# Designing a nanobody against a Bacillus sporulation sigma factor-processing peptidase

Target, the Bacillus peptidase or possibly one domain of it: MGTSIYCNSAIGELLQNARECCDNVQLKTKKGLSKYLGITHERLTRIESGLSKPEFELAMDWCHATGAKLNQEAIKHVYGVGLPPTDPRLTQDVNLQLMNYIKQAEEGIAAAKEIMNLQVTTRSWKHDEK

Starting nanobody, numbered sequentially rather than by an antibody scheme: QVQLVESGGGLVQPGGRLRLSCAASGFDSTIISMQWYRQSPGTERELVAAINLRTNRTDYGDSVKGRFTISRDNAKTTVYLEMNSLKPEDTATYYCSAFNVSGEYWGRGTQVTVSS

All structures and effects described here are predictions from a structural model and have not been verified by experiment.

## CDR2 at the target's Leu37

The first mutant, R57H, ranked worse than the starting design, which served as the reference. Arg57 in CDR2 had hydrogen-bonded to the backbone of the target's Leu37, lain against Leu58 and Asp61, and formed a salt bridge with Asp61. Histidine is shorter and mostly uncharged, so it probably could not span these partners, and the mutant could not be placed reliably on the target.

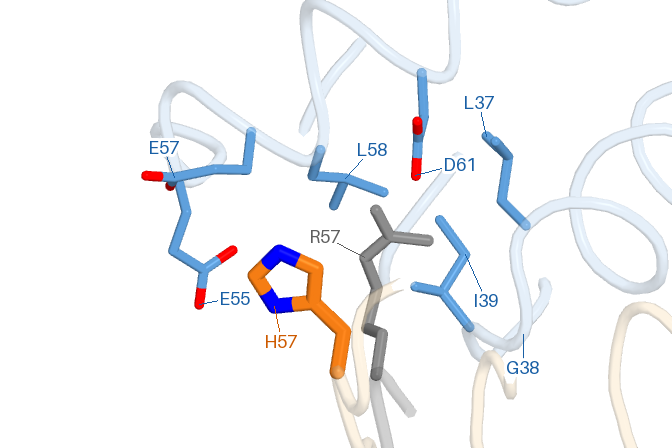
R57H near the target's Leu37, Leu58 and Asp61, with the old side chain gray, the new one orange and target residues blue. Throughout, dashed lines are the polar contacts of just the one model drawn; the description keeps to bonds found in a majority of the models.

N52L also lowered predicted affinity. Asn52 in CDR2 had formed hydrogen bonds to the backbone of the target's Tyr36 and Leu37. Leucine is similar in size but has no polar group, which may explain why the model found no dependable binding arrangement.

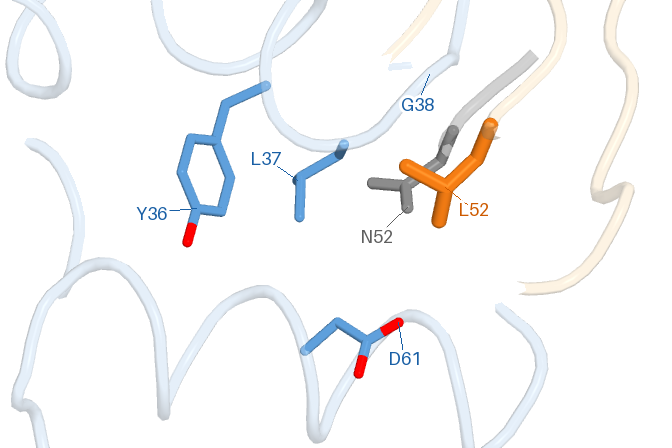
N52L beside the target's Tyr36, Leu37 and Gly38.

## CDR3 and CDR1 around the target's Tyr36

With V101L, predicted affinity was higher, and this mutant became the reference. Val101 in CDR3 had only grazed the target's Gln26. Leu101 rested against Leu27 and Tyr36 and hydrogen-bonded to Gln26 through its own backbone, while the binder's Phe99 also gained contact with Gln26. The extra carbon apparently let the side chain reach a hydrophobic patch.

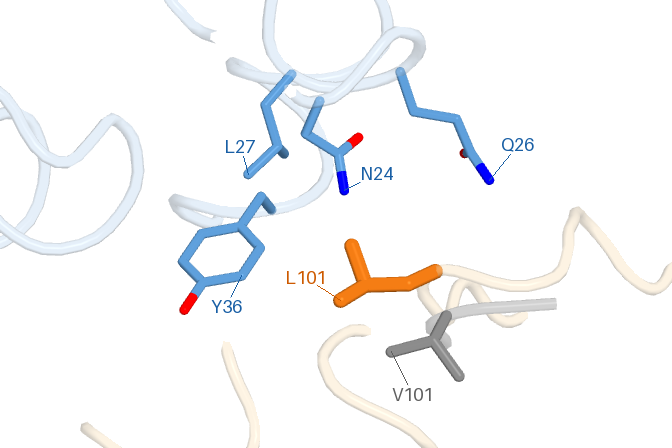
V101L with the target's Gln26, Leu27 and Tyr36.

I32L was predicted to be strongly deleterious. Ile32 in CDR1 had leaned on the target's Tyr36, whereas the leucine mutant had no well-defined position on the target. Because the two residues are isomers, the likely cause was shape, with branching at the β-carbon suiting either the tyrosine contact or the loop itself.

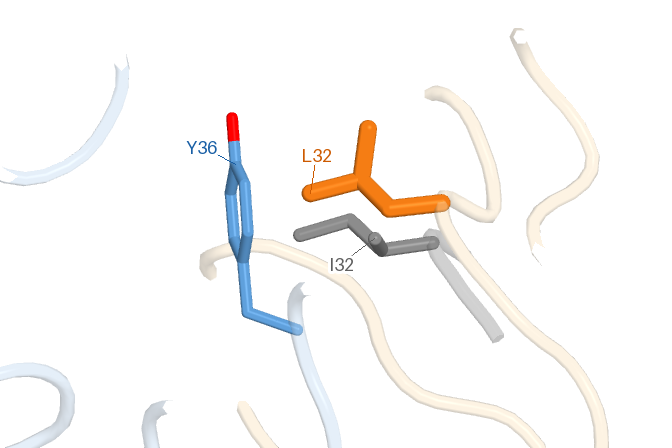
I32L next to the target's Tyr36.

The F99W mutant ranked far worse than the reference. Phe99 in CDR3 had nestled against Gln26, Lys35 and Tyr36 of the target, and with tryptophan the placement became uncertain. The site may have been too closely fitted to a phenyl ring to accept the larger indole.

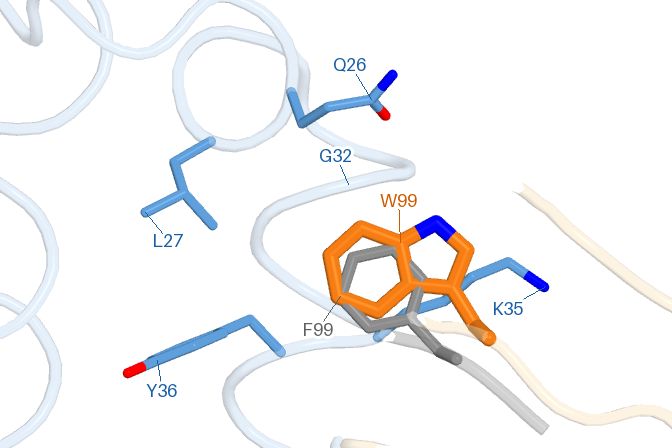
F99W among the target's Gln26, Lys35 and Tyr36.

## CDR2 along the target's Gly38 to Thr40 loop

Predicted affinity fell with D59K. Asp59 in CDR2 had contacted the target's Ile39 and Thr40, hydrogen-bonding to both the backbone and side chain of Thr40. Lys59, which cannot accept such bonds with its side chain, merely brushed Thr40. The binder's Ser33, Leu47 and Ala50 also lost contacts, and new ones made by Asn52 and Arg54 evidently did not compensate.

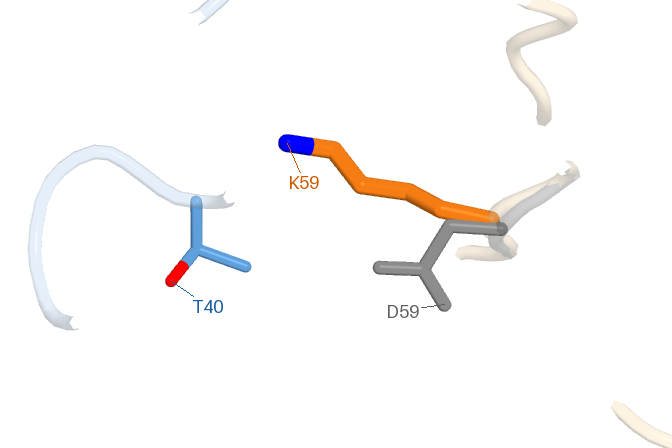
D59K at the target's Thr40, with the old binder laid onto the new pose.

R57K ranked worse as well. Although Lys57 kept the positive charge, it lost arginine's links to the target's Leu37, Leu58 and Asp61 and lay near the like-charged Arg43. Contacts made by the binder's Ala50, Arg54 and Asp59 also disappeared. Charge alone thus seemed insufficient without the reach and multiple hydrogen-bond donors of a guanidinium group.

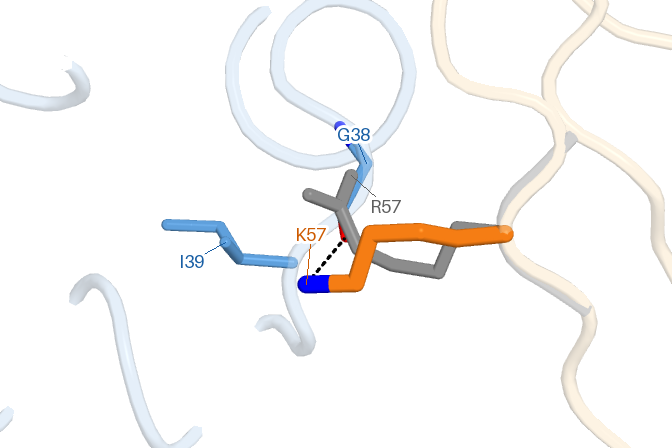
R57K near the target's Gly38 and Ile39, with the old binder laid onto the new pose.

A50N raised predicted affinity greatly and was carried into the reference. Ala50 in CDR2 had simply sat against the target's Gly38. Asn50 kept that contact and added hydrogen bonds to the backbone of Ser34, Lys35 and Ile39, and the binder's Asp59 gained a backbone-to-backbone bond with Gly38. Arg54 and Glu104 of the binder each gave up a contact. An amide can both donate and accept hydrogen bonds, which plausibly suited the exposed backbone where this target helix ends.

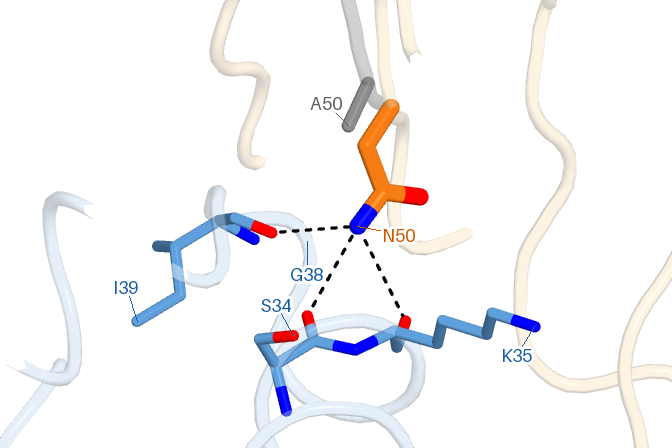
A50N with the target's Ser34, Lys35, Gly38 and Ile39.

## CDR contacts from the target's Gln26 to Asp61

For F99I, predicted affinity was much lower. The binder's Phe99 by now touched the target's Gly32 as well as Gln26, Lys35 and Tyr36, and the isoleucine mutant could not be positioned with confidence. Since both a larger aromatic and a smaller aliphatic residue fared poorly, the size and flatness of the ring probably mattered more than hydrophobicity alone.

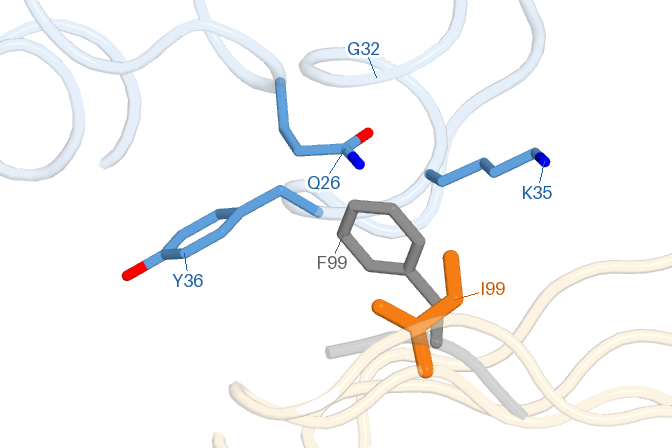
F99I laid onto the earlier design's pose, with the target's Gln26, Gly32, Lys35 and Tyr36.

The double mutant R57E+G103N ranked far below the reference. No reliable complex emerged. Glutamate put a negative charge where the binder's Arg57 had paired with the target's Asp61, making repulsion a reasonable suspect. Gly103 in CDR3 had only skimmed the target's Gln26, but replacing a glycine can strain a loop, so the two effects could not be separated.

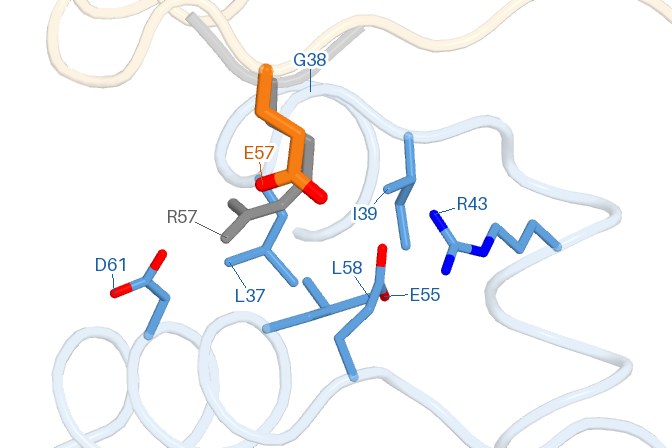
R57E laid onto the earlier design's pose, with the target's Leu37, Leu58 and Asp61.

R57Y was predicted to be highly deleterious. Tyr57 lay against the target's Gly38, in place of arginine's contacts with Leu37, Ile39, Leu58 and Asp61. The binder's Arg54 picked up a contact with Tyr36, but Asn50 lost its hydrogen bonds to the target backbone. The neutral ring could not form the salt bridge and seemed to disturb the seating of CDR2.

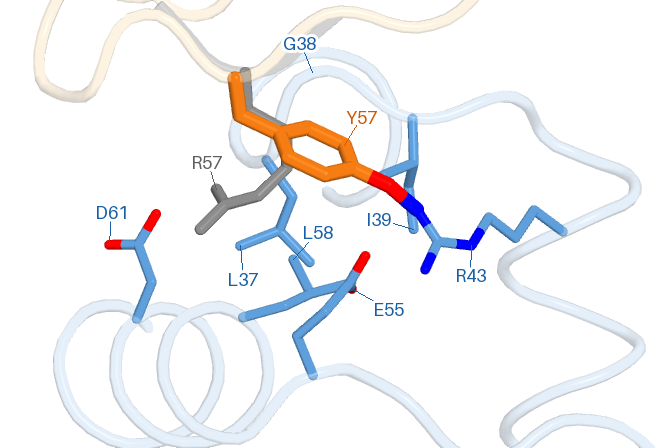
R57Y among the target's Leu37, Gly38, Ile39, Leu58 and Asp61.

The R54K change was predicted to be neutral, and the reference was retained. Arg54 in CDR2 had formed a salt bridge with the target's Asp61, whereas Lys54 made no lasting contact. That bridge appeared dispensable, perhaps because the binder's Arg57 already engaged the same carboxylate.

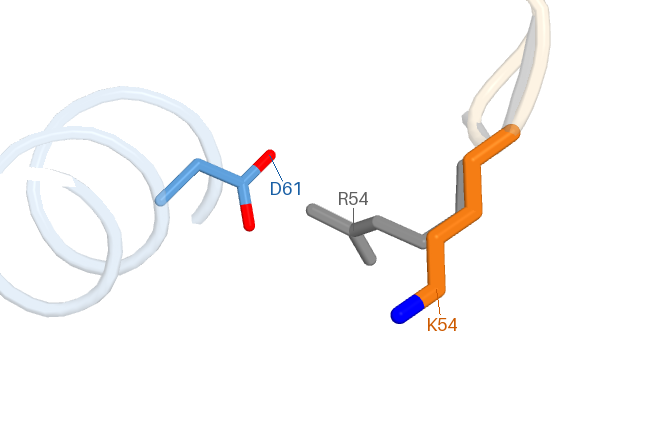
R54K and the target's Asp61.

S33R+L101Y had much lower predicted affinity. Ser33 in CDR1 had hydrogen-bonded to the backbone of the target's Lys35, and Leu101 in CDR3 had covered Leu27 and Tyr36. Both replacements were bulkier, and the model did not settle on a trustworthy arrangement. Crowding at either site could have been responsible.

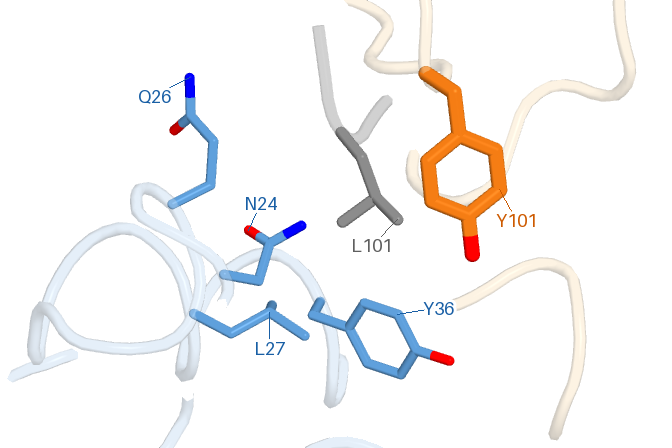
L101Y laid onto the earlier design's pose, with the target's Gln26, Leu27 and Tyr36.

## CDR2 and its neighbours at the target's Ser34 to Thr40

N50L ranked much worse. The binder's Leu50 touched the target's Gly38, Ile39 and Thr40 but made none of asparagine's hydrogen bonds, and Asp59 lost its backbone bond to Gly38. Contacts regained by the binder's Asn52 and Leu101 did not make up for this. A bulky nonpolar group probably sat poorly against the polar target backbone.

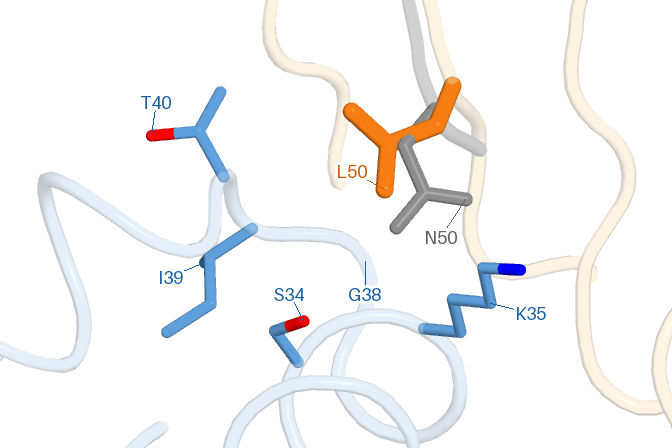
N50L beside the target's Gly38, Ile39 and Thr40.

The N52R+D59N pair was predicted to be severely deleterious. In CDR2, Asn52 had bonded to the backbone of the target's Tyr36, and Asp59 had engaged Gly38, Ile39 and Thr40. The mutant's binding geometry was left in doubt. Arginine may have been too long for its site, or asparagine a weaker partner for Thr40 than a carboxylate, but neither change was tested alone.

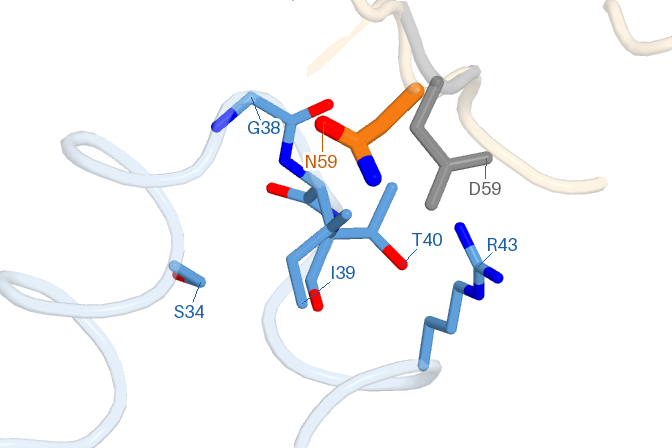
D59N laid onto the earlier design's pose, with the target's Gly38, Ile39 and Thr40.

N50T left predicted affinity about the same, so asparagine stayed in the reference. The binder's Thr50 rested on the target's Gly38 and Ile39 without asparagine's hydrogen bonds, and the backbone bond from Asp59 to Gly38 was lost too. These bonds therefore could not be the whole reason that asparagine outranked alanine and leucine. A compact polar residue that filled the space may have been enough.

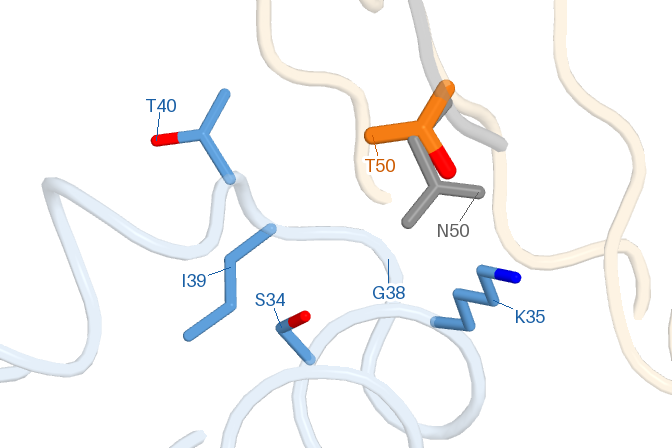
N50T with the target's Ser34, Lys35, Gly38 and Ile39.

T58D+N100R was predicted to be beneficial and became the reference. Position 58 in CDR2 made only glancing contact with the target's Gly38, whether as threonine or aspartate. In CDR3, Asn100 had no persistent partner and Arg100 just reached the target's Gln26. These contacts did not explain the gain, and neither change could be credited alone.

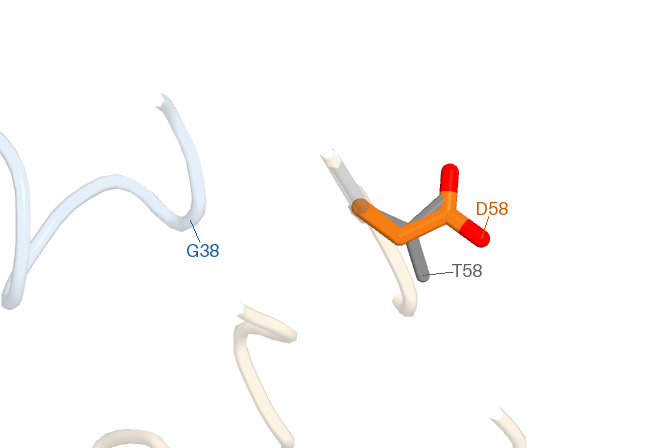
T58D near the target's Gly38.

Q35H+F99R ranked far worse than this reference. The binder's Gln35 in CDR1 had lightly touched the target's Lys35, while Phe99 had fitted against Gln26, Gly32, Lys35 and Tyr36. The mutant yielded no convincing complex. Exchanging the ring for a positive charge beside the target's Lys35 was a plausible cause, given the other results at position 99, although the histidine may have contributed.

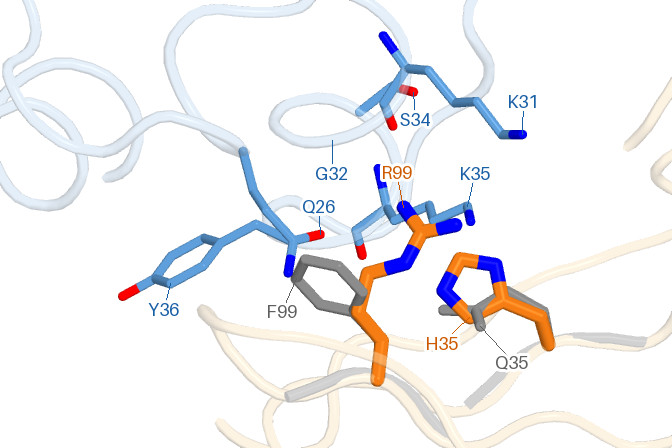
F99R and Q35H laid onto the earlier design's pose, with the target's Gln26, Gly32, Lys35 and Tyr36.

## The interface as a whole

The best design combined V101L, A50N and T58D+N100R. It ranked far better than the start, and its interface was predicted with confidence.

Final nanobody: QVQLVESGGGLVQPGGRLRLSCAASGFDSTIISMQWYRQSPGTERELVANINLRTNRDDYGDSVKGRFTISRDNAKTTVYLEMNSLKPEDTATYYCSAFRLSGEYWGRGTQVTVSS

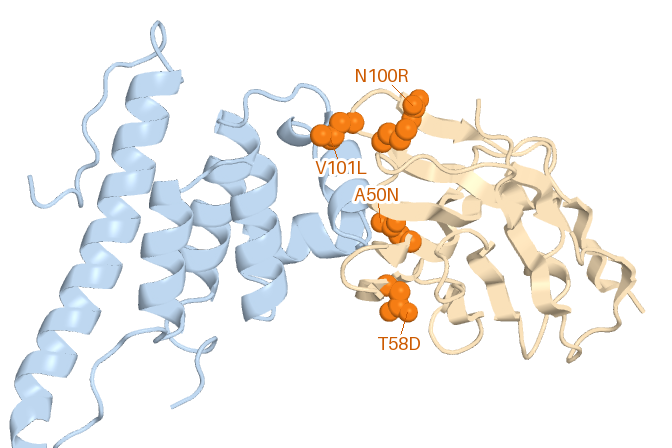
The final complex, with the target pale blue, the binder pale orange and the side chains that differ from the start as orange spheres.

The predictions favored a binder that read the target's backbone from Ser34 to Thr40 with short polar side chains: asparagine or threonine at binder position 50, asparagine at 52 and aspartate at 59, with Ser33 adding a bond to Lys35. They also favored arginine at 57, linking the target's Leu37 backbone to Asp61, whereas position 54 tolerated lysine. Around the target's Tyr36, the preference was for closely fitted hydrophobic residues, namely Ile32, Phe99 and Leu101. Leu47 against the target's Thr40 and Glu104 paired with its Lys35 completed the modelled interface but were never varied, and Asp58 and Arg100 were supported only as a pair.

The predictions argued against leucine at binder positions 50 and 52, a positive charge at 59, any of the tested replacements for Arg57, and reshaping Ile32 or Phe99, even with chemically similar residues.